Student: The target is the bacterial heat shock protein HspQ: MQQSRAKFGIGQLVRHKLFHYRGVVVDADPVFQGSPEWYEQMAQSQPPKDRPWYHVLVDNADYQTYVAERNLDLDTSGEPINHPAVELLFDDLHEGVYRRQGSIN

The starting nanobody is: EVQLVESGGGLVKPGGSLRLSCAASGFTVSRGGNFWFRQAPGKEREFVSAIAPGGRTDYADSVKGRFTISRDNAKNSLYLQMNSLRAEDTAVYYCVTLVYRRGPVWEYWGQGTLVTVSS

In silico complex, binder last:
């Protein structure tokens, strides 16, 4: 199996290319880890399963999404993410990237 | 189960207006992300507009100032008011919603409603 490198890291701001929502990455899988049922119903564009997929806290919402790498761009706005879990997982937004609580890096 | 049914499409002259509706069942529209997309013949689906659960709206540059997305929570419905229509707005319009069920949200698409802008 060929190893691929994740384009985005935890704390990075992202924007969904299709749905245009903003969010913050809270976890990344090197390959798709969802259920086959979810993929068959939800992934109409058939994004690659063998590339990274990201867990994203959605701005101005209380849920998260699971998004293939090809469907995300870096969000360069520097604007905070309004989501109840942000304060539980991150300290501050610094130069466009959230720092995890208790993390030096 | 989740259903989305669009209506309000039709034939309209350039400069005219239409209001599209999307009736939702099986979930509450105010709890999800709600969207309009369109697909012109021979083209890929494209983003038109969004309304977040908190009410913040977003629009594609090509429709800003002409289209307005809205939500009626009492009727569990989503709307798209389209003004100053142009020939390039001709497309099948889809209502789309992101619905929380378990784990990540689920994405549901309606069947679409045809809008034709022509003399």
């Amino acid at each position: 199996m060929q190893q691929s490198r994740a384009k985005f890291g935890i704390g990075q701001l992202v924007r969904h290319k299709l749905f245009h929502y903003r969010g913050v990455v809270v976890d990344a899988d090197p390959v798709f880890q969802g259920s086959p049922e979810w993929y068959e119903q939800m992934a109409q564009s058939q994004p690659p399963k063998d590339r990274p997929w990201y867990h994203v806290l959605v701005d101005n919402a209380d849920y998260q999404t699971y998004v293939a790498e090809r469907n995300l761009d870096l969000d360069t706005s520097g604007e905070p993410i309004n989501h109840p879990a942000v304060e539980l997982l991150f300290d501050d937004l610094h130069e466009g990237v959230y720092r995890r609580q208790g993390s030096i890096n | 189960e989740v259903q989305l049914v669009e209506s309000g499409g039709g034939l309209v002259k350039p400069g005219g207006s239409l209001r599209l509706s999307c009736a939702a069942s099986g979930f509450t529209v105010s709890r999800g992300g709600n969207f309009w997309f369109r697909q012109a013949p021979g083209k890929e689906r494209e983003f038109v507009s969004a309304i977040a659960p908190g009410g913040r709206t977003d629009y594609a540059d090509s429709v800003k100032g002409r289209f307005t997305i809205s939500r009626d929570n009492a009727k569990n419905s989503l709307y798209l008011q389209m003004n100053s229509l142009r020939a390039e707005d001709t497309a099948v319009y889809y209502c789309v919603t992101l619905v929380y069920r378990r784990g990540p949200v689920w994405e549901y698409w309606g069947q679409g409603t045809l809008v034709t802008v022509s003399s």

Tutor: Every structure and outcome here is a computer prediction, with no laboratory measurement behind it.

Student: Numbering each chain sequentially, is the binder improved by W106F?

Tutor: It appears not; predicted binding worsens. This CDR3 mutation trades tryptophan for a smaller ring. Neither version is placed reliably on the target, so contacts cannot explain the loss. Trp106 stays.

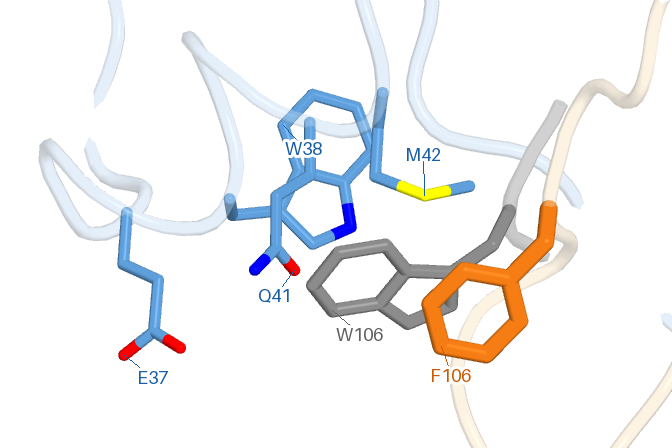
W106F beside target Glu37, Trp38, Gln41 and Met42, with the old side chain gray, the new one orange and target residues blue. The close-ups each come from a single predicted structure, whose polar contacts are dashed; the discussion ignores those that don't recur across predictions.

Student: Suppose R56K is present. Does the nanobody become a poorer binder?

Tutor: No, a better one in the prediction. There is now a credible docking arrangement, with CDR2's Lys56 resting against target Asn60. Lysine keeps arginine's positive charge, so its smaller tip may simply fit better. This mutant becomes the parent sequence.

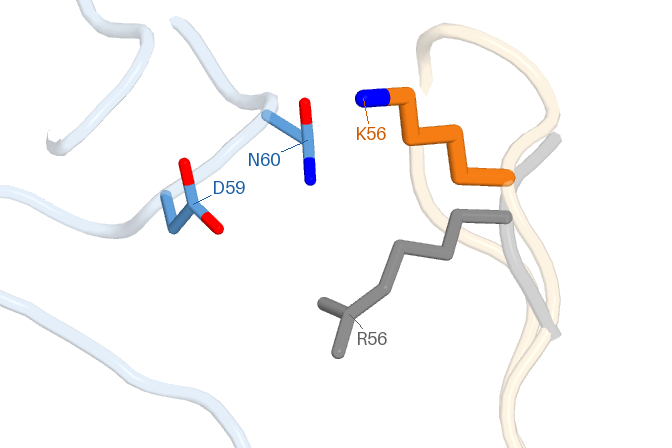
R56K beside target Asp59 and Asn60.

Student: Could T28P boost affinity?

Tutor: No, predicted binding stays about level. Neither threonine nor proline at this CDR1 position makes lasting contact with the target, which probably explains the indifference. The parent sequence keeps Thr28.

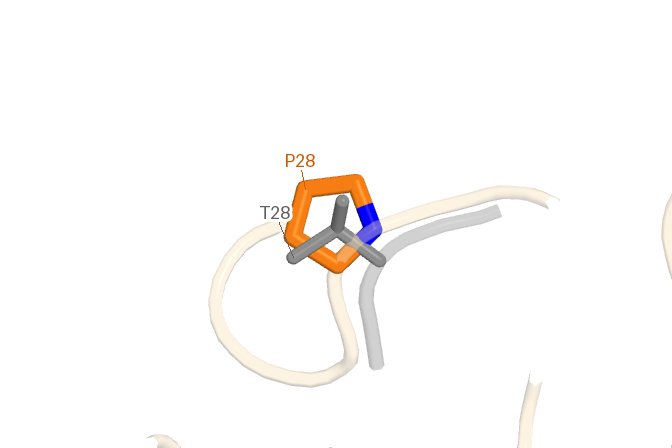
T28P, with no target residue close enough to draw.

Student: Would V105P hurt the binder's grip?

Tutor: Yes, it is expected to weaken binding greatly. Val105 in CDR3 lies against target Tyr63 and Thr65, and its backbone hydrogen-bonds to target Trp38. With proline, the binder has no reliable placement. Proline restricts the backbone and lacks an amide hydrogen, so it may disrupt the loop shape behind those contacts. Val105 stays.

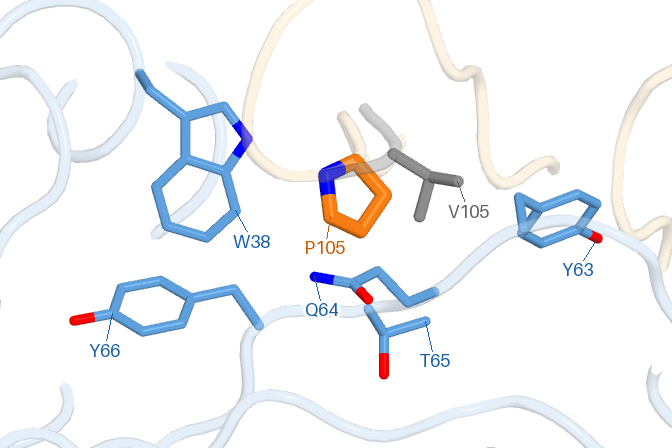
V105P beside target Trp38, Tyr63, Thr65 and Tyr66.

Student: Does G33Y help or hurt?

Tutor: It helps predicted binding. Gly33 in CDR1 offers only a backbone hydrogen bond to target Tyr63, whereas tyrosine reaches target Tyr21 and Val58. Its ring plausibly covers a hydrophobic patch that glycine leaves open. Elsewhere, binder Glu107 gains a backbone hydrogen bond to target Gln41, and binder Val96 loses touch with target Phe19. Tyr33 joins the parent sequence.

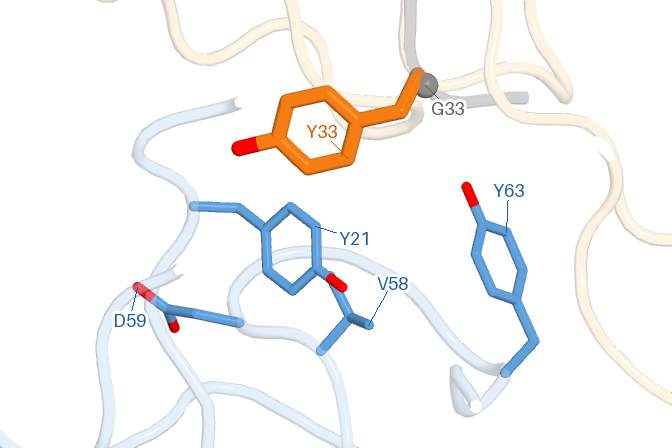
G33Y beside target Tyr21, Val58, Asp59 and Tyr63.

Student: What consequence does G32F have?

Tutor: Essentially none for computed binding. Gly32 in CDR1 grazes target Tyr63, and phenylalanine sits against it more fully. Binder Arg31 also gains a salt bridge with target Asp62, binder Tyr33 a hydrogen bond to the target's Asp59 backbone, and binder Pro53 contact with target Asn60. It is unclear why these additions bring no benefit. Gly32 stays.

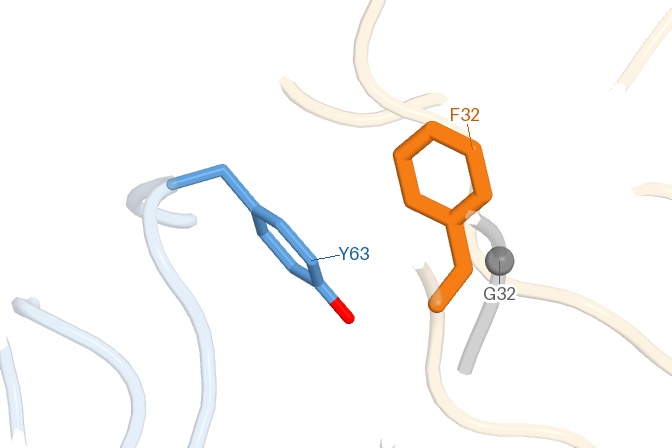
G32F beside target Tyr63.

Student: Is the binder improved by P53Y?

Tutor: It appears not; modelled binding worsens. Pro53 in CDR2 nestles against target Ala61 and Tyr63. Tyrosine keeps the first contact but exchanges the second for target Asp62. The compact, rigid proline may suit this surface or hold the loop better, and it is retained.

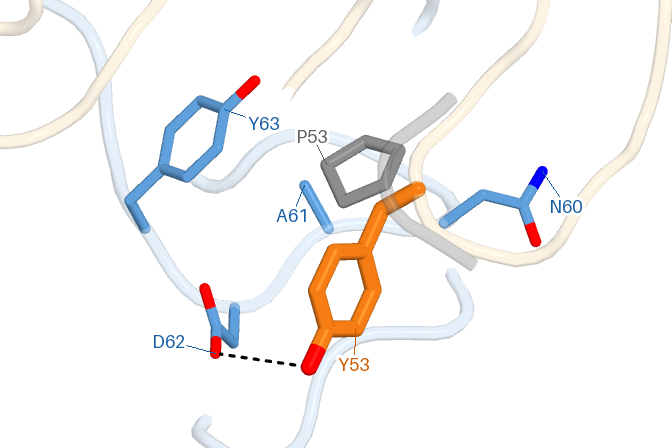
P53Y beside target Asn60, Ala61, Asp62 and Tyr63.

Student: Suppose the binder carries R31K. Does it bind more poorly?

Tutor: No, it is predicted to be about as good as before. Both positive side chains at this CDR1 position only skim target Tyr63, so little seems to depend on the choice. Binder Glu107 loses its backbone hydrogen bond to target Gln41 at no evident cost. The parent sequence is unchanged.

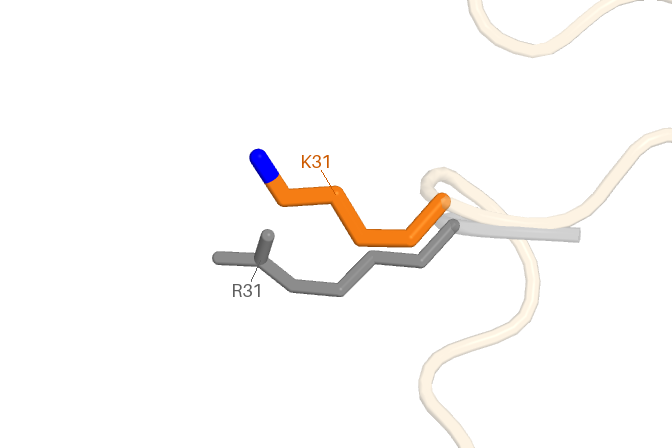
R31K, with no target residue near enough to show.

Student: Could R31P strengthen binding?

Tutor: No, it is expected to reduce it. Proline also just brushes target Tyr63. Binder Tyr33 gains a hydrogen bond to the target's Asp59 backbone, while binder Glu107 loses its bond to target Gln41. The lysine mutant loses that bond harmlessly, so a likelier cause is proline's constraint on CDR1 or the missing positive charge. Arg31 stays.

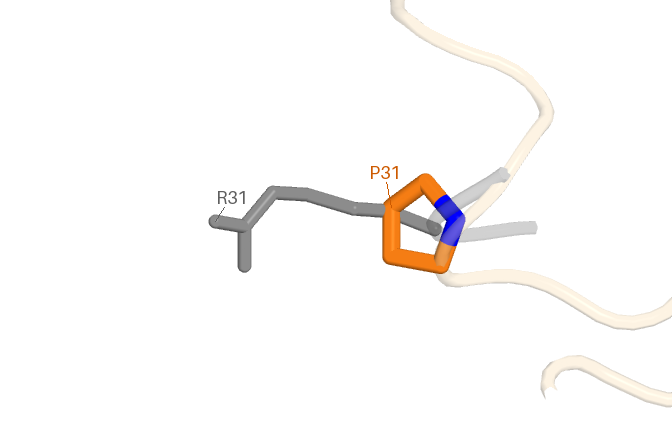
R31P, with no target residue within drawing range.

Student: Would Y100E hurt the grip on HspQ?

Tutor: No, it improves predicted binding greatly. Both residues at this CDR3 position lean on target Tyr63, and glutamate comes near target Asp62, normally an unfavorable pairing of negative charges. In CDR2, Ala52 now touches target Asn60 and Gly54 forms a backbone-to-backbone hydrogen bond with it, while Lys56 nears the target's likewise positive Arg22. Binder Pro104, Trp106 and Glu107 lose contacts with target Tyr66, Glu37 and Gln41, respectively. Better seating of CDR2 may contribute, but the contacts do not readily explain so large a gain. Glu100 enters the parent sequence.

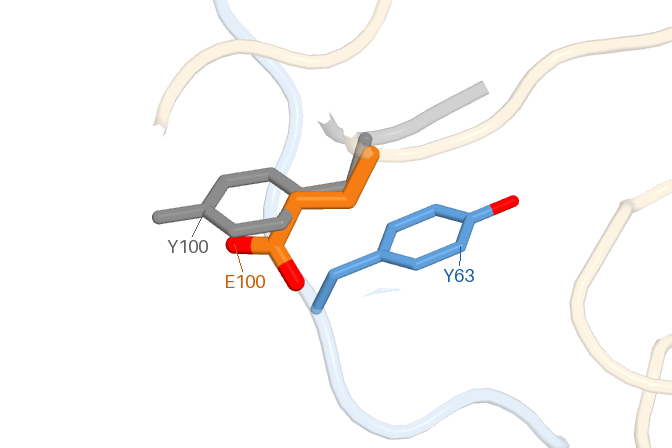
Y100E beside target Tyr63.

Student: Does V99W help or hurt?

Tutor: It hurts computed binding badly. Val99 in CDR3 scarcely reaches target Tyr63, and tryptophan finds no stable partner. Binder Lys56 moves away from target Arg22 and loses its salt bridge with target Asp59, and binder Asp58 loses its own with target Arg15. These distant changes suggest that the bulky ring distorts the loop or shifts the binder. Val99 stays.

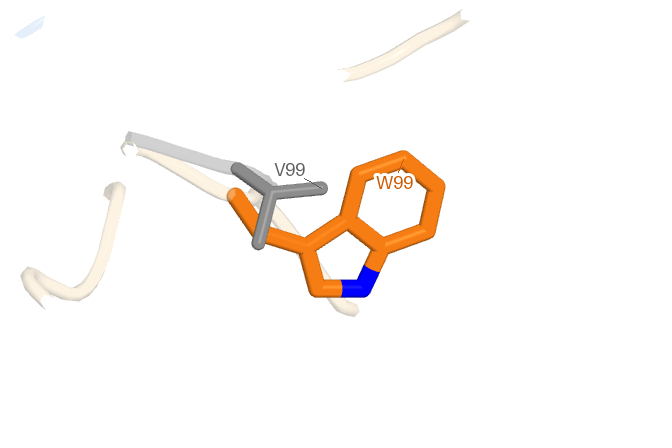
V99W, with no target residue close enough to appear.

Student: What does V105F do to binding?

Tutor: Predicted binding becomes far weaker. Phenylalanine keeps the backbone hydrogen bond to target Trp38 and the contact with target Thr65, but leaves target Tyr63 to press against Trp38 and Tyr66. Binder Ala52 also parts from target Asn60, and binder Lys56 from target Asp59 and Arg22. Together with the proline mutant, this suggests a site needing a compact side chain on an ordinary backbone. Valine is kept.

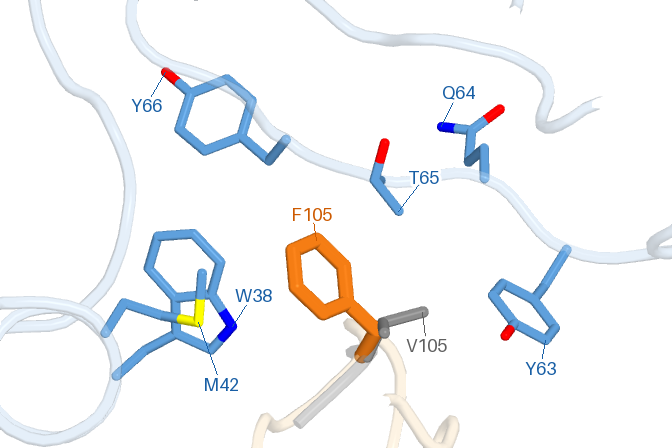
V105F beside target Trp38, Tyr63, Thr65 and Tyr66.

Student: Is the binder improved by W106L?

Tutor: It appears not; computed binding worsens. Binder Trp106 spans Trp38, Gln41 and Met42 in a helical stretch of the target. Leucine no longer reaches Trp38, and the salt bridge from binder Lys56 to target Asp59 disappears. Since phenylalanine also fares worse, the breadth of tryptophan's ring system probably matters. Trp106 remains.

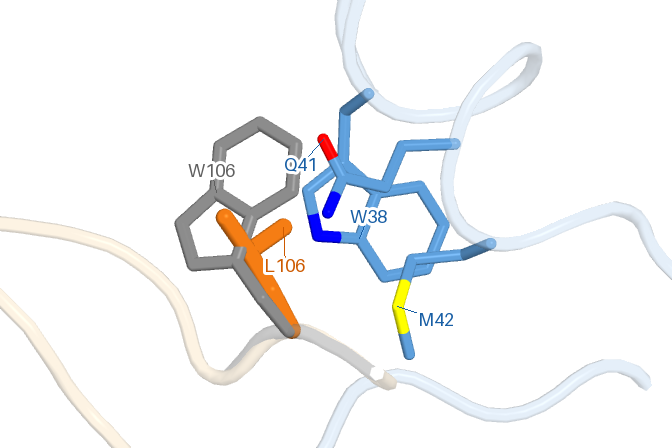
W106L beside target Trp38, Gln41 and Met42.

Student: Suppose F35Y is present. Is the mutant a poorer binder?

Tutor: Yes, a poorer one by prediction. Phe35 in CDR1 rests on target Phe19. Tyrosine keeps that contact and adds a hydrogen bond to the same residue's backbone. However, binder Phe47 loses target Phe19, and binder Ala52 and Gly54 lose target Asn60. Accommodating the hydroxyl may cost more than its bond repays. Phe35 stays.

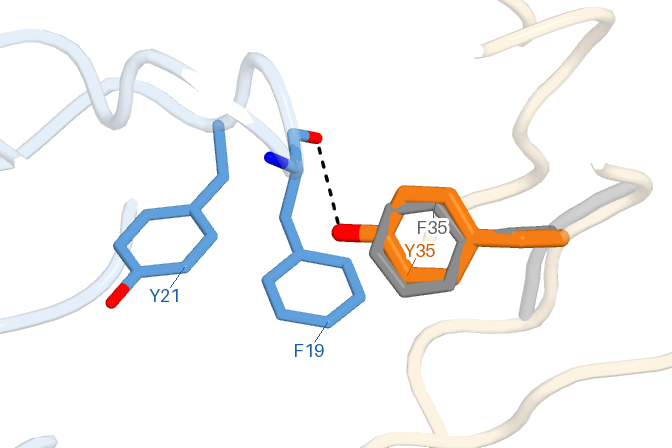
F35Y beside target Phe19 and Tyr21.

Student: Could G54S boost affinity?

Tutor: Yes, it is predicted to. Serine in CDR2 preserves glycine's backbone-to-backbone hydrogen bond with target Asn60 and adds further hydrogen bonding and packing there. A small hydroxyl side chain seems a good partner for that asparagine. Binder Trp106 also regains target Glu37. Binder Lys56 leaves target Arg22, and the salt bridges to target Asp59 and Arg15 vanish, suggesting they are dispensable. Ser54 joins the parent sequence.

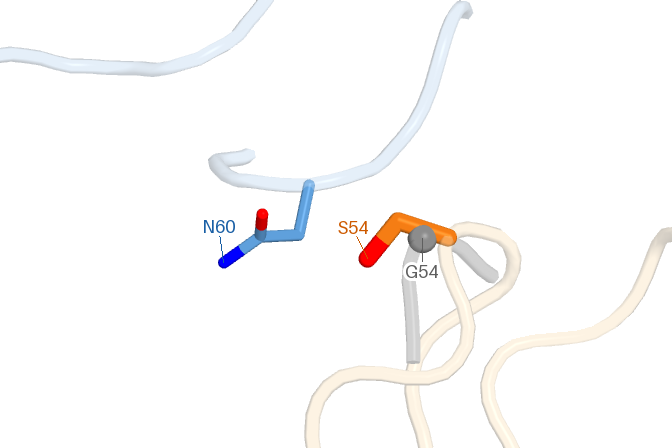
G54S beside target Asn60.

Student: Would D58M loosen the binder's hold?

Tutor: No, binding is expected to hold steady. Asp58 in CDR2 hardly meets target His20, whereas methionine settles against it. Meanwhile binder Tyr33 loses its backbone hydrogen bond to target Tyr63, so gain and loss may cancel. Asp58 stays.

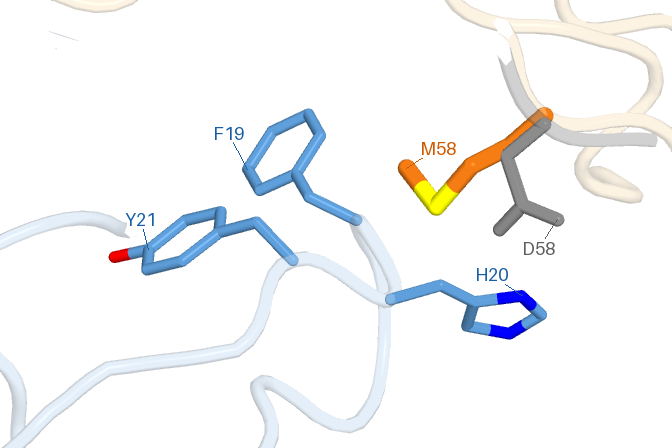
D58M beside target Phe19, His20 and Tyr21.

Student: Does L98W help or hurt?

Tutor: It hurts modelled binding severely. Leu98 in CDR3 fits against target Phe19 and Tyr21, with a backbone hydrogen bond to target Tyr63. Tryptophan keeps the packing and reaches target Thr65 but loses that bond. Binder Tyr33 also comes off target Tyr21, and binder Ser54 loses a hydrogen bond to target Asn60. Binder Arg45 and Pro53 pick up target Gln44 and Tyr63, respectively, and binder Glu100 approaches the negative target Asp62. The large ring probably forces a snug interface to rearrange. Leu98 stays.

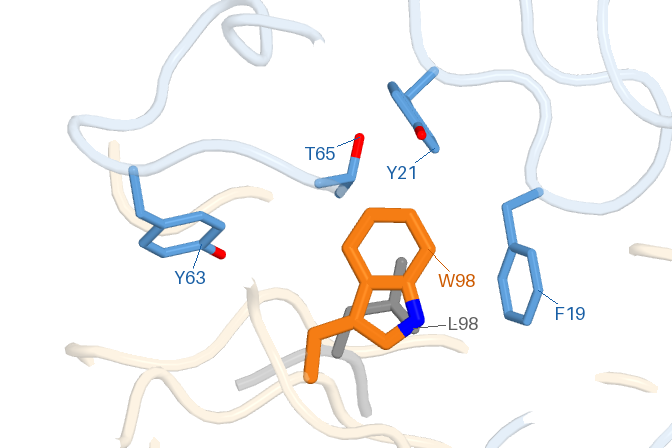
L98W beside target Phe19, Tyr21, Tyr63 and Thr65.

Student: Which design comes out best overall?

Tutor: The one carrying G33Y, G54S, R56K and Y100E, which has a confidently modelled interface and is predicted to bind far better than the start: EVQLVESGGGLVKPGGSLRLSCAASGFTVSRGYNFWFRQAPGKEREFVSAIAPSGKTDYADSVKGRFTISRDNAKNSLYLQMNSLRAEDTAVYYCVTLVERRGPVWEYWGQGTLVTVSS

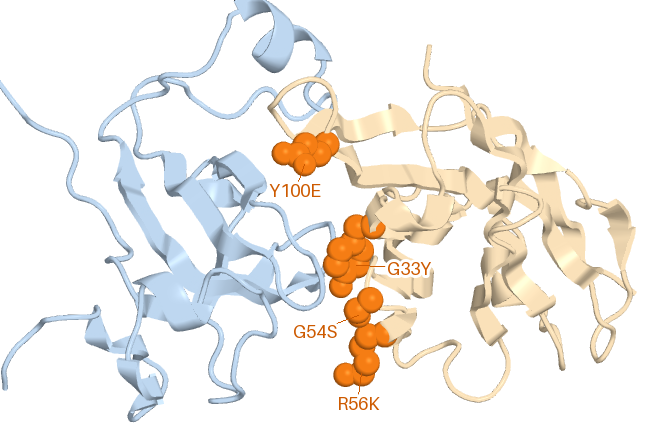
The whole final complex, with the target pale blue, the binder pale orange and side chains that differ from the start as orange spheres.

Student: So what does HspQ want from a binder?

Tutor: The predictions favor well-fitted hydrophobic side chains around target Phe19 and Tyr21. Binder Phe35, Leu98 and the framework's Phe37 and Phe47 gather on Phe19, while binder Tyr33 covers target Tyr21 and Val58. The backbones of binder Tyr33 and Leu98 hydrogen-bond to target Tyr63.

In CDR3, they favor compact Val105 against target Tyr63 and Thr65, broad Trp106 on the helix bearing target Trp38, and glutamate over tyrosine at 100, for unclear reasons. In CDR2, they favor small, polar Ser54 and slender Lys56 at target Asn60, with Pro53 on target Ala61.

They disfavor bigger aromatic side chains at binder positions 53, 98, 99 and 105, proline at 31 or 105, a hydroxyl on the ring at 35, and smaller residues at 106. An added contact seems worth little when it unseats the surrounding fit.